Designing an antibody against a Pseudomonas DUF7832 protein

One aspartate stands out at this site on the DUF7832 domain-containing protein from Pseudomonas: it sits on a helix, ringed by basic side chains from the starting antibody Fv. All structures here are model-generated, and every effect on binding is predicted from them rather than measured.

Target: MIAQAASWHYADDGSPRHAPYTGLFLAWSATHDLLSGDFKADYDAEIQALGERRLTPARFFQLCCDSLLVDEDLTRQGKAFAAHYLGQRIPSLPDDLTQLLGVVGIDEPGASWEHYDLLAPRLDQRFAQWQAGQ

Starting design: VH: QVQLVQSGAEVKKPGASVKVSCKASGYDFRKYSIHWVRQAPGQGLEWMGWIIPRKDITNYAQKFQGRVTMTRDTSISTAYMELSRLRSDDTAVYYCARLNPRSYDEPILALDYWGQGTLVTVSS VL: DIQMTQSPSSLSASVGDRVTITCRASQSISSYLNWYQQKPGKAPKLLIYAASNLQSGVPSRFSGSGSGTDFTLTISSLQPEDFATYYCQQSYSFFYTFGQGTKVEIK

This is the structural model for those sequences.
Amino acid sequence: MIAQAASWHYADDGSPRHAPYTGLFLAWSATHDLLSGDFKADYDAEIQALGERRLTPARFFQLCCDSLLVDEDLTRQGKAFAAHYLGQRIPSLPDDLTQLLGVVGIDEPGASWEHYDLLAPRLDQRFAQWQAGQ
Amino acid sequence: QVQLVQSGAEVKKPGASVKVSCKASGYDFRKYSIHWVRQAPGQGLEWMGWIIPRKDITNYAQKFQGRVTMTRDTSISTAYMELSRLRSDDTAVYYCARLNPRSYDEPILALDYWGQGTLVTVSS
Amino acid sequence: DIQMTQSPSSLSASVGDRVTITCRASQSISSYLNWYQQKPGKAPKLLIYAASNLQSGVPSRFSGSGSGTDFTLTISSLQPEDFATYYCQQSYSFFYTFGQGTKVEIK
């Protein structure tokens, strides 16, 4: 059995509170057509709630993914980008969170819409940079 | 109503394997993780691991890594736990339980429904 | 793993007594702490989730409090049917752990 992790935070102790940043990536993925067809079919109501900001990115990640992002949640392109950006490579999601949010290890509740609005333009940039190198 | 029904008691010899089933009903089996918890006679509860049925993803307690395998068949809403290389101290009641993750505002993250338990006796 | 330590290991009390059971985590678990009741020969039953929330169908004499590392289950007026063993359990990490249990005996 394999836990396939695209989030560096849960590798420490598997805590949902240490992985809320993956919720920012997942919410961003929802607006960039990077969620798999099966995911969208299973979680259409939650995706609608997210788009209307009735769920935070952290809660969306917890409800839909059990705080564990896996290949099956993303499109082929989405999982390749996740492996690049959420993995051990630099620049990475933790590096960007530190630069943009100024806090090592974001405090509770994490992955808010305020955090999302600060990170999403950087995610756009990182995705475009990665796409250009493909 | 939510219900978890487990397979019957088993008697095994040391070195054998056992596979316990847990059939779920009354909810969407794919959307709730199933946890396995055992209890040796006169002892407390010991968490063994969980499986996410939708994704067939597992996580095992370190003590059981290499001996336990958790699987599921979503077509019949059934989870399975197999424990190999049995020892006498594996004699216990084995429970399956459902984790309730759901809240828009607060995580519940609690084992809200439990199976009736399956006694596994390991003796020479 | 996060260690959960319950106190006391056992207690005897009379019907009507206020009973308090404590649970301590080896590190902060925020409010991700659940309480279960188990009667002899039966599966555990969820009482309290997220430290202080009463599960549906559980009598209001049960309450929970705490956050961080220190948690308390209180039975405000012990009833004969409350004879059982009580377990705390953290759901903060992917590696869930139970306390060792507290046996409550009715005098």

HC and LC mark the antibody's heavy and light chains, and residues without either label belong to the target. Numbering is sequential along each chain.

That aspartate, Asp42, forms salt bridges with HC Arg30 and HC Arg54. CDR-H2 also covers Leu68 and Val70, CDR-H3 lies against Leu63, and CDR-L3 meets the loop around Gly14. Each round edits the incumbent, the best design so far.

Round 1. Grafting on tryptophan in place of HC Ile57, isoleucine in place of HC Thr58 and threonine in place of HC Leu109 greatly loosens the predicted grip. HC Ile57, in CDR-H2, rests against Leu68 and Val70, while the other two only graze the target. The variant has no reliable pose. Tryptophan may be too bulky, but the swaps cannot be judged separately.

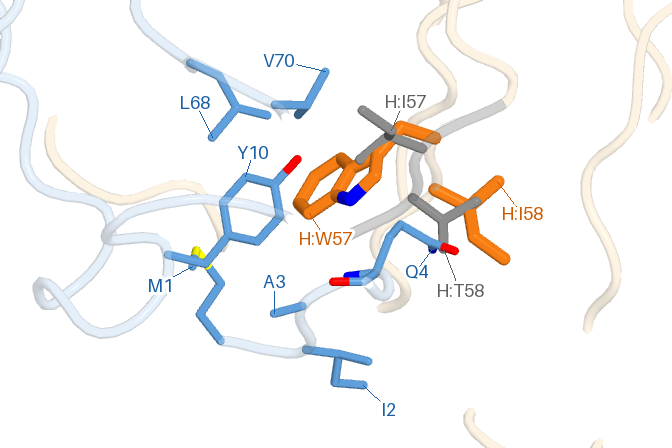
Tryptophan at HC 57 and isoleucine at HC 58 near Met1, Leu68 and Val70, with old side chains gray, new ones orange and target residues blue. These views use one predicted model apiece and draw its polar contacts as dashes; only those that persist from model to model count as bonds in the text.

Round 2. Introduced together, leucine in place of HC Arg54, aspartate in place of HC Ile57 and leucine in place of LC Phe95 are a large setback for predicted binding. HC Arg54 pairs with Asp42 and Asp73 and leans on Tyr43, whereas LC Phe95 merely brushes Asp13. No dependable pose emerges, plausibly because CDR-H2 gives up both charge pairing and hydrophobic contact.

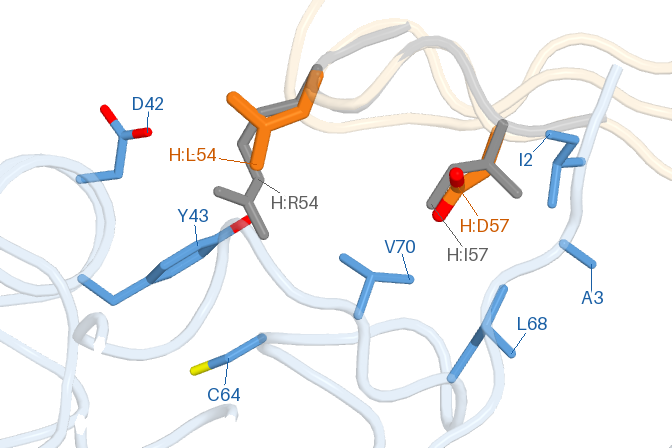
Leucine at HC 54 and aspartate at HC 57, overlaid on the earlier pose near Asp42, Tyr43, Leu68 and Val70.

Round 3. A quick pass on leucine in place of HC Asp105: it seems to hurt predicted binding badly. This CDR-H3 aspartate only skims Arg59, yet the variant cannot be placed with confidence. The contacts do not explain the loss.

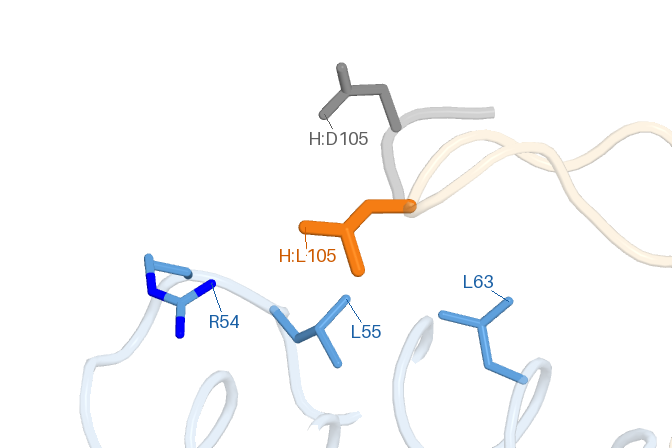
Leucine at HC 105, overlaid on the earlier pose near the target's Arg54, Leu55 and Leu63.

Round 4. Grafting on alanine in place of HC Ile57, serine in place of HC Thr58 and aspartate in place of HC Tyr104 sharply weakens the modelled grip. HC Tyr104 lies on Ala49, Leu55 and Leu63, a nonpolar patch likely to disfavor a carboxylate. Alanine may also fall short of Leu68 and Val70, though the new pose is too uncertain to tell.

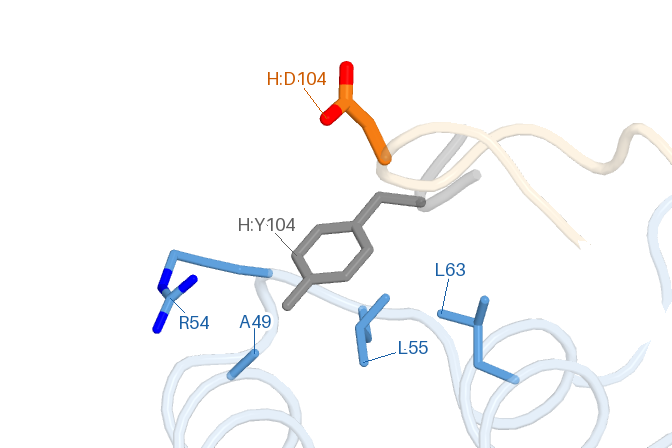
Aspartate at HC 104, overlaid on the earlier pose near Ala49, Leu55 and Leu63.

Round 5. Introduced into this binder, isoleucine in place of HC Lys55, serine in place of HC Ile57 and aspartate in place of HC Glu106 are a major predicted setback. HC Lys55 pairs with Asp73, touches Val70 and hydrogen-bonds to the Leu68 backbone, while HC Glu106 hardly reaches Arg59. Isoleucine cannot supply lysine's polar bonds, which may be one reason no clear pose remains.

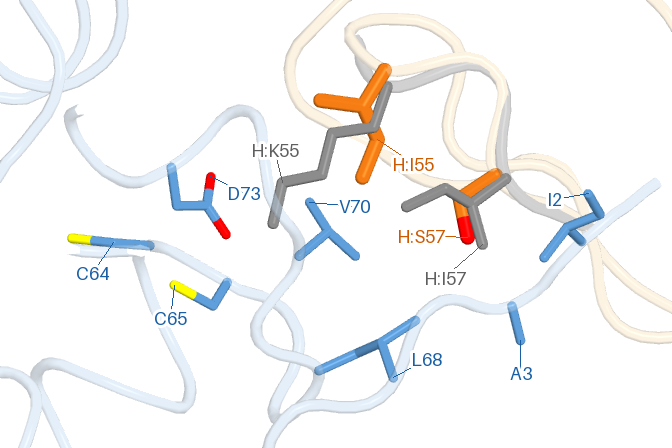
Isoleucine at HC 55 and serine at HC 57, overlaid on the earlier pose near Leu68, Val70 and Asp73.

Round 6. A quick look at arginine in place of HC Pro101: it is predicted to help binding. Proline barely meets Leu63. Arginine forms a salt bridge with Asp66, packs against it and Leu63, and hydrogen-bonds to the Gln62 backbone, while its own backbone bonds to Arg59. HC Leu109 and LC Ser91 also gain contact with His18. A long, positively tipped chain appears to suit this partly greasy, partly acidic surface. The variant becomes the incumbent.

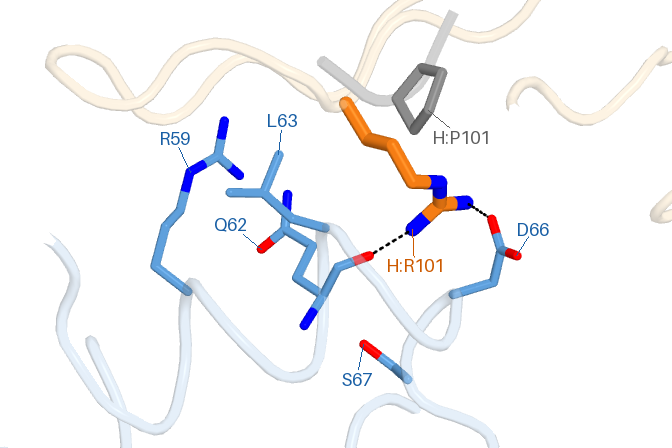
Arginine at HC 101 beside Arg59, Gln62, Leu63 and Asp66.

Round 7. Grafting on asparagine in place of HC Ser33, glycine in place of HC Pro107 and glycine in place of LC Ser30 greatly loosens the computed grip. None of the original residues does more than brush the target, so contacts cannot account for the unresolved pose. Glycine might leave CDR-H3 too flexible.

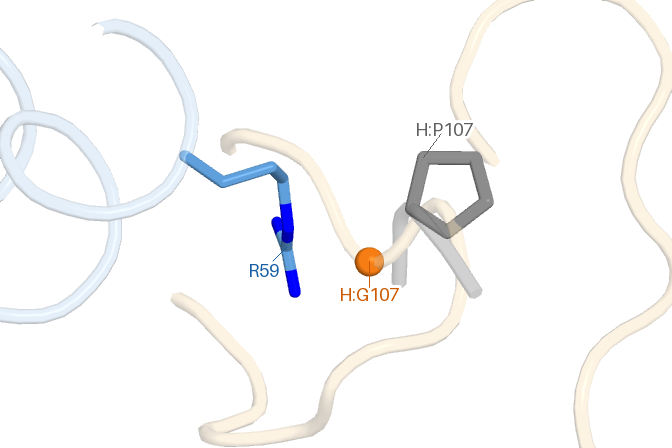
Glycine at HC 107 near Arg59.

Round 8. Introduced alone, aspartate in place of HC Arg54 is a severe setback for predicted binding. It puts a negative charge where arginine bridges Asp42 and Asp73, and no trustworthy pose results. Lost salt bridges, compounded by repulsion, are the likely cause.

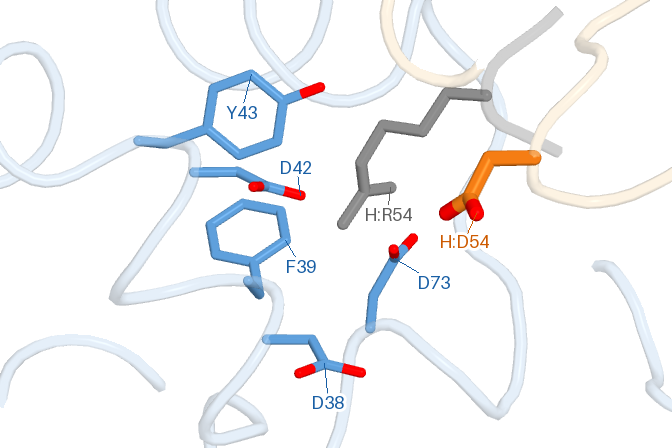
Aspartate at HC 54 near Asp42, Tyr43 and Asp73.

Round 9. A quick pass on tyrosine in place of HC Arg54, arginine in place of HC Ser103 and serine in place of HC Tyr104: predicted binding suffers heavily. The swaps remove the charge facing Asp42 and Asp73, alter a residue whose backbone bonds to Arg59, and take the ring off Leu55 and Leu63. Any of these could explain why the model settles on no pose.

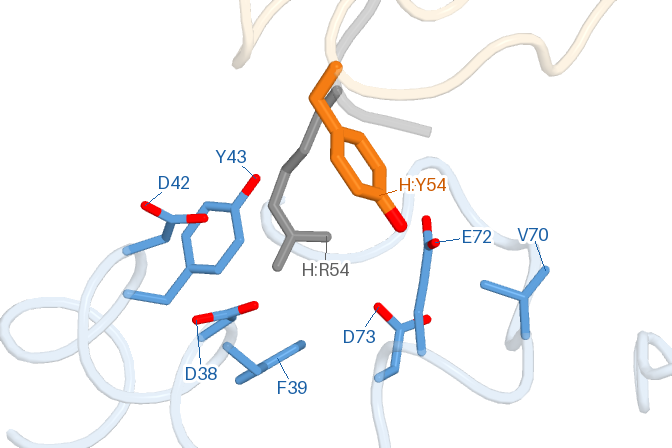
Tyrosine at HC 54, overlaid on the earlier pose near Asp42, Tyr43 and Asp73.

Round 10. Grafting on arginine in place of HC Ser33 leaves the predicted grip about the same. This CDR-H1 position goes from grazing Asp66 to forming a salt bridge with it, but HC Arg102 leaves Leu63 and the His18 contacts disappear. These losses may offset the gain, especially as HC Arg101 already pairs with Asp66. The swap is not kept.

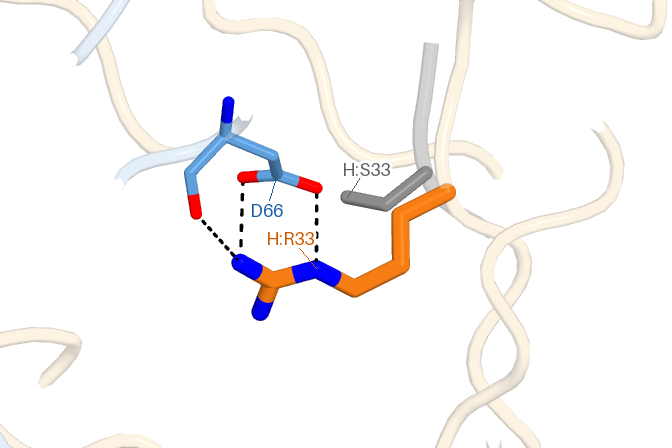
Arginine at HC 33 beside Asp66.

Round 11. Introduced together, tyrosine in place of HC Arg102, aspartate in place of HC Glu106 and glutamate in place of LC Gln55 improve predicted binding. HC Tyr102 stays against Leu63 but gives up arginine's salt bridge to Glu46. The HC Asp106 backbone now bonds to Arg59, and LC 55 has no stable contact before or after. LC Phe94 trades packing on Arg17 for Gly14, and the His18 contacts go. An aromatic ring may suit Leu63, but no single swap can take the credit. All three join the incumbent.

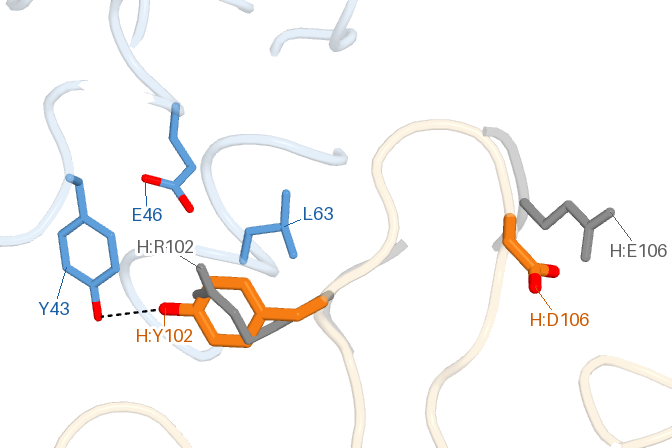
Tyrosine at HC 102 and aspartate at HC 106, with Tyr43, Glu46 and Leu63.

Round 12. A quick look at aspartate in place of HC Ile57: it seems to hurt modelled binding badly. No credible pose survives this single swap, probably because Leu68 and Val70 lose a nonpolar partner and cannot compensate a buried charge.

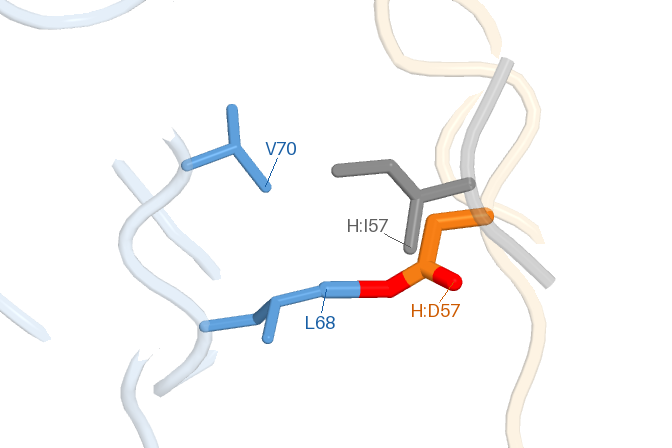
Aspartate at HC 57 near Leu68 and Val70.

Round 13. Grafting on glutamate in place of LC Tyr32 greatly weakens the expected grip. This CDR-L1 position exchanges a faint touch on Gln62 for one on Arg59, and LC Phe94 picks up Pro16. Such small changes leave the drop unexplained.

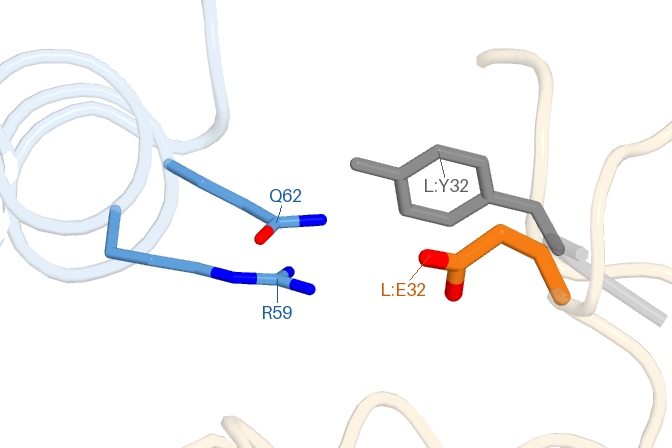
Glutamate at LC 32 near Arg59 and Gln62.

Round 14. Introduced into the incumbent, proline in place of HC Arg101 is a large predicted setback. Arginine's bonds to Arg59, Gln62, Leu63 and Asp66 give way to a glancing contact with Asp66. The pose shifts, and although HC Tyr102 gains Gln62, HC Arg54 loses its bridge to Asp42. This reversal of round 6 suggests that HC Arg101 helps position the wider interface.

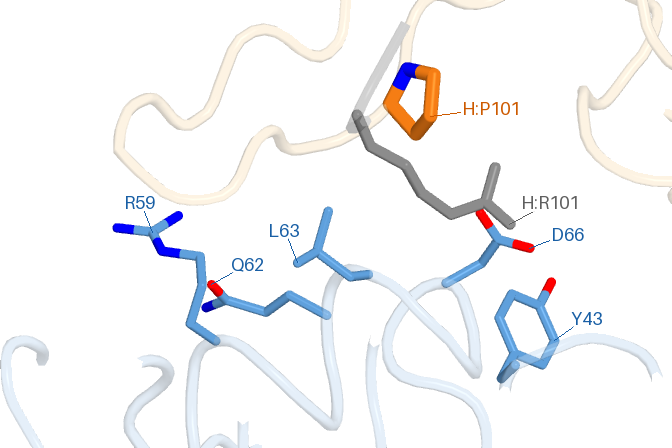
Proline at HC 101 near Arg59, Gln62, Leu63 and Asp66.

Round 15. A quick pass on serine in place of HC Ile57, arginine in place of HC Tyr104 and tryptophan in place of LC Tyr92: predicted binding falls steeply. Both HC swaps bring more polar groups to largely nonpolar patches, while the LC swap enlarges the ring resting on Pro16. Without a reliable pose, the blame stays unassigned.

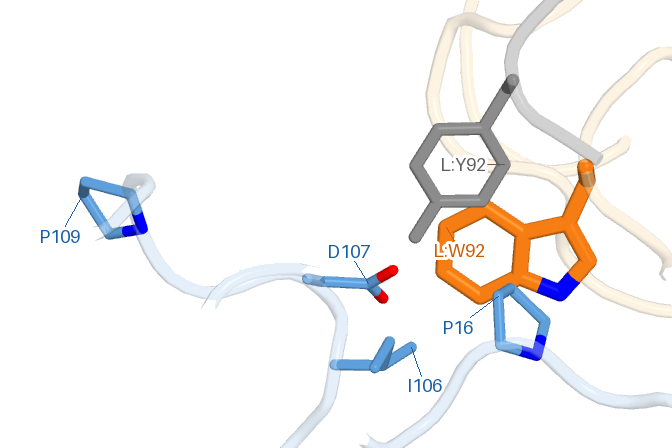
Tryptophan at LC 92 near Pro16, Ile106, Asp107 and Pro109.

Round 16. Grafting on proline in place of HC Leu109 sharply loosens the predicted grip. Leucine only grazes Gln62, and proline makes no lasting contact. However, HC Arg101 loses its hold on Leu63, and HC Lys31 leaves Tyr43. Proline's constrained backbone may act indirectly by reshaping CDR-H3.

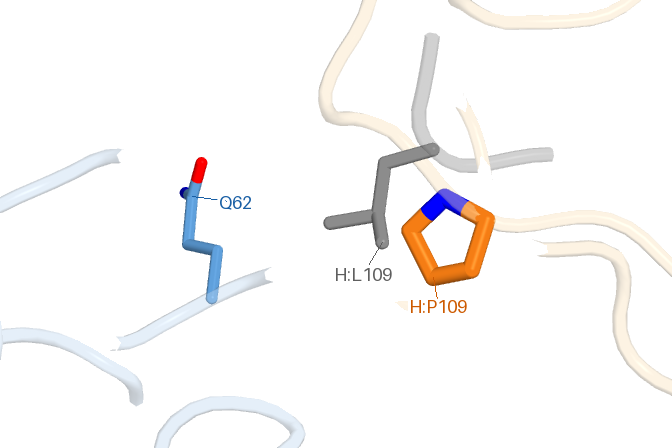
Proline at HC 109 near Gln62.

Round 17. Introduced together, proline in place of HC Ile52, lysine in place of HC Tyr102 and proline in place of LC Tyr92 are a major setback for computed binding. The original residues lie against Asp66, Leu63 and Pro16 respectively, and the variant finds no convincing pose. Lost packing and distorted loops are both plausible causes.

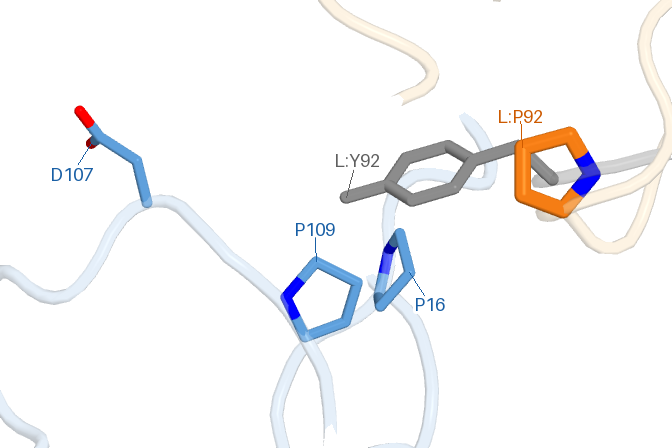
Proline at LC 92, overlaid on the earlier pose near Pro16, Asp107 and Pro109.

The best design is the incumbent from round 11, carrying HC Arg101, HC Tyr102, HC Asp106 and LC Glu55. It is predicted to bind far better than the start, with moderate confidence in its modelled interface.

Final design: VH: QVQLVQSGAEVKKPGASVKVSCKASGYDFRKYSIHWVRQAPGQGLEWMGWIIPRKDITNYAQKFQGRVTMTRDTSISTAYMELSRLRSDDTAVYYCARLNRYSYDDPILALDYWGQGTLVTVSS VL: DIQMTQSPSSLSASVGDRVTITCRASQSISSYLNWYQQKPGKAPKLLIYAASNLESGVPSRFSGSGSGTDFTLTISSLQPEDFATYYCQQSYSFFYTFGQGTKVEIK

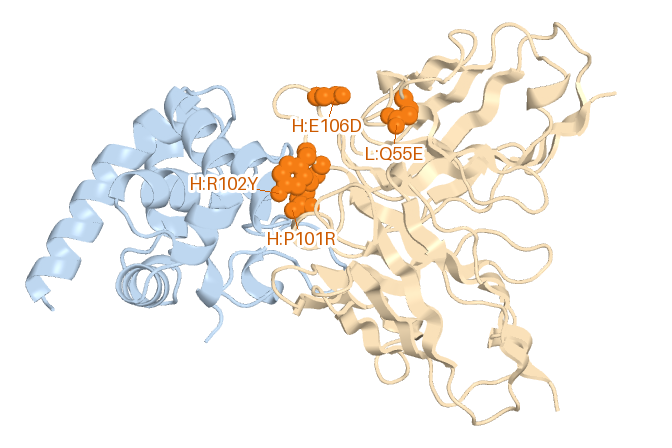
The final complex, with the target pale blue, the binder pale orange and side chains that differ from the start as orange spheres.

The predictions favor positive charge opposite the target's aspartates. The best evidence is for HC Arg101 at Asp66 and HC Arg54 at Asp42 and Asp73, with HC Arg30 and HC Lys55 adding further salt bridges. They also favor well-fitted hydrophobic or aromatic side chains: HC Ile57 on Leu68 and Val70, and HC Tyr102 and HC Tyr104 around Leu63, although neither tyrosine is tested alone. The CDR-H3 backbone holds Arg59, while LC Tyr92, LC Phe94 and LC Phe95 cover the loop around Gly14.

They disfavor aspartate at HC 54 or HC 57 and proline at HC 101 or HC 109, and another arginine facing Asp66 brings no net gain. HC Asp105, HC Leu109 and LC Tyr32 are best preserved: each hardly touches the target, yet a single swap at each carries a large predicted cost.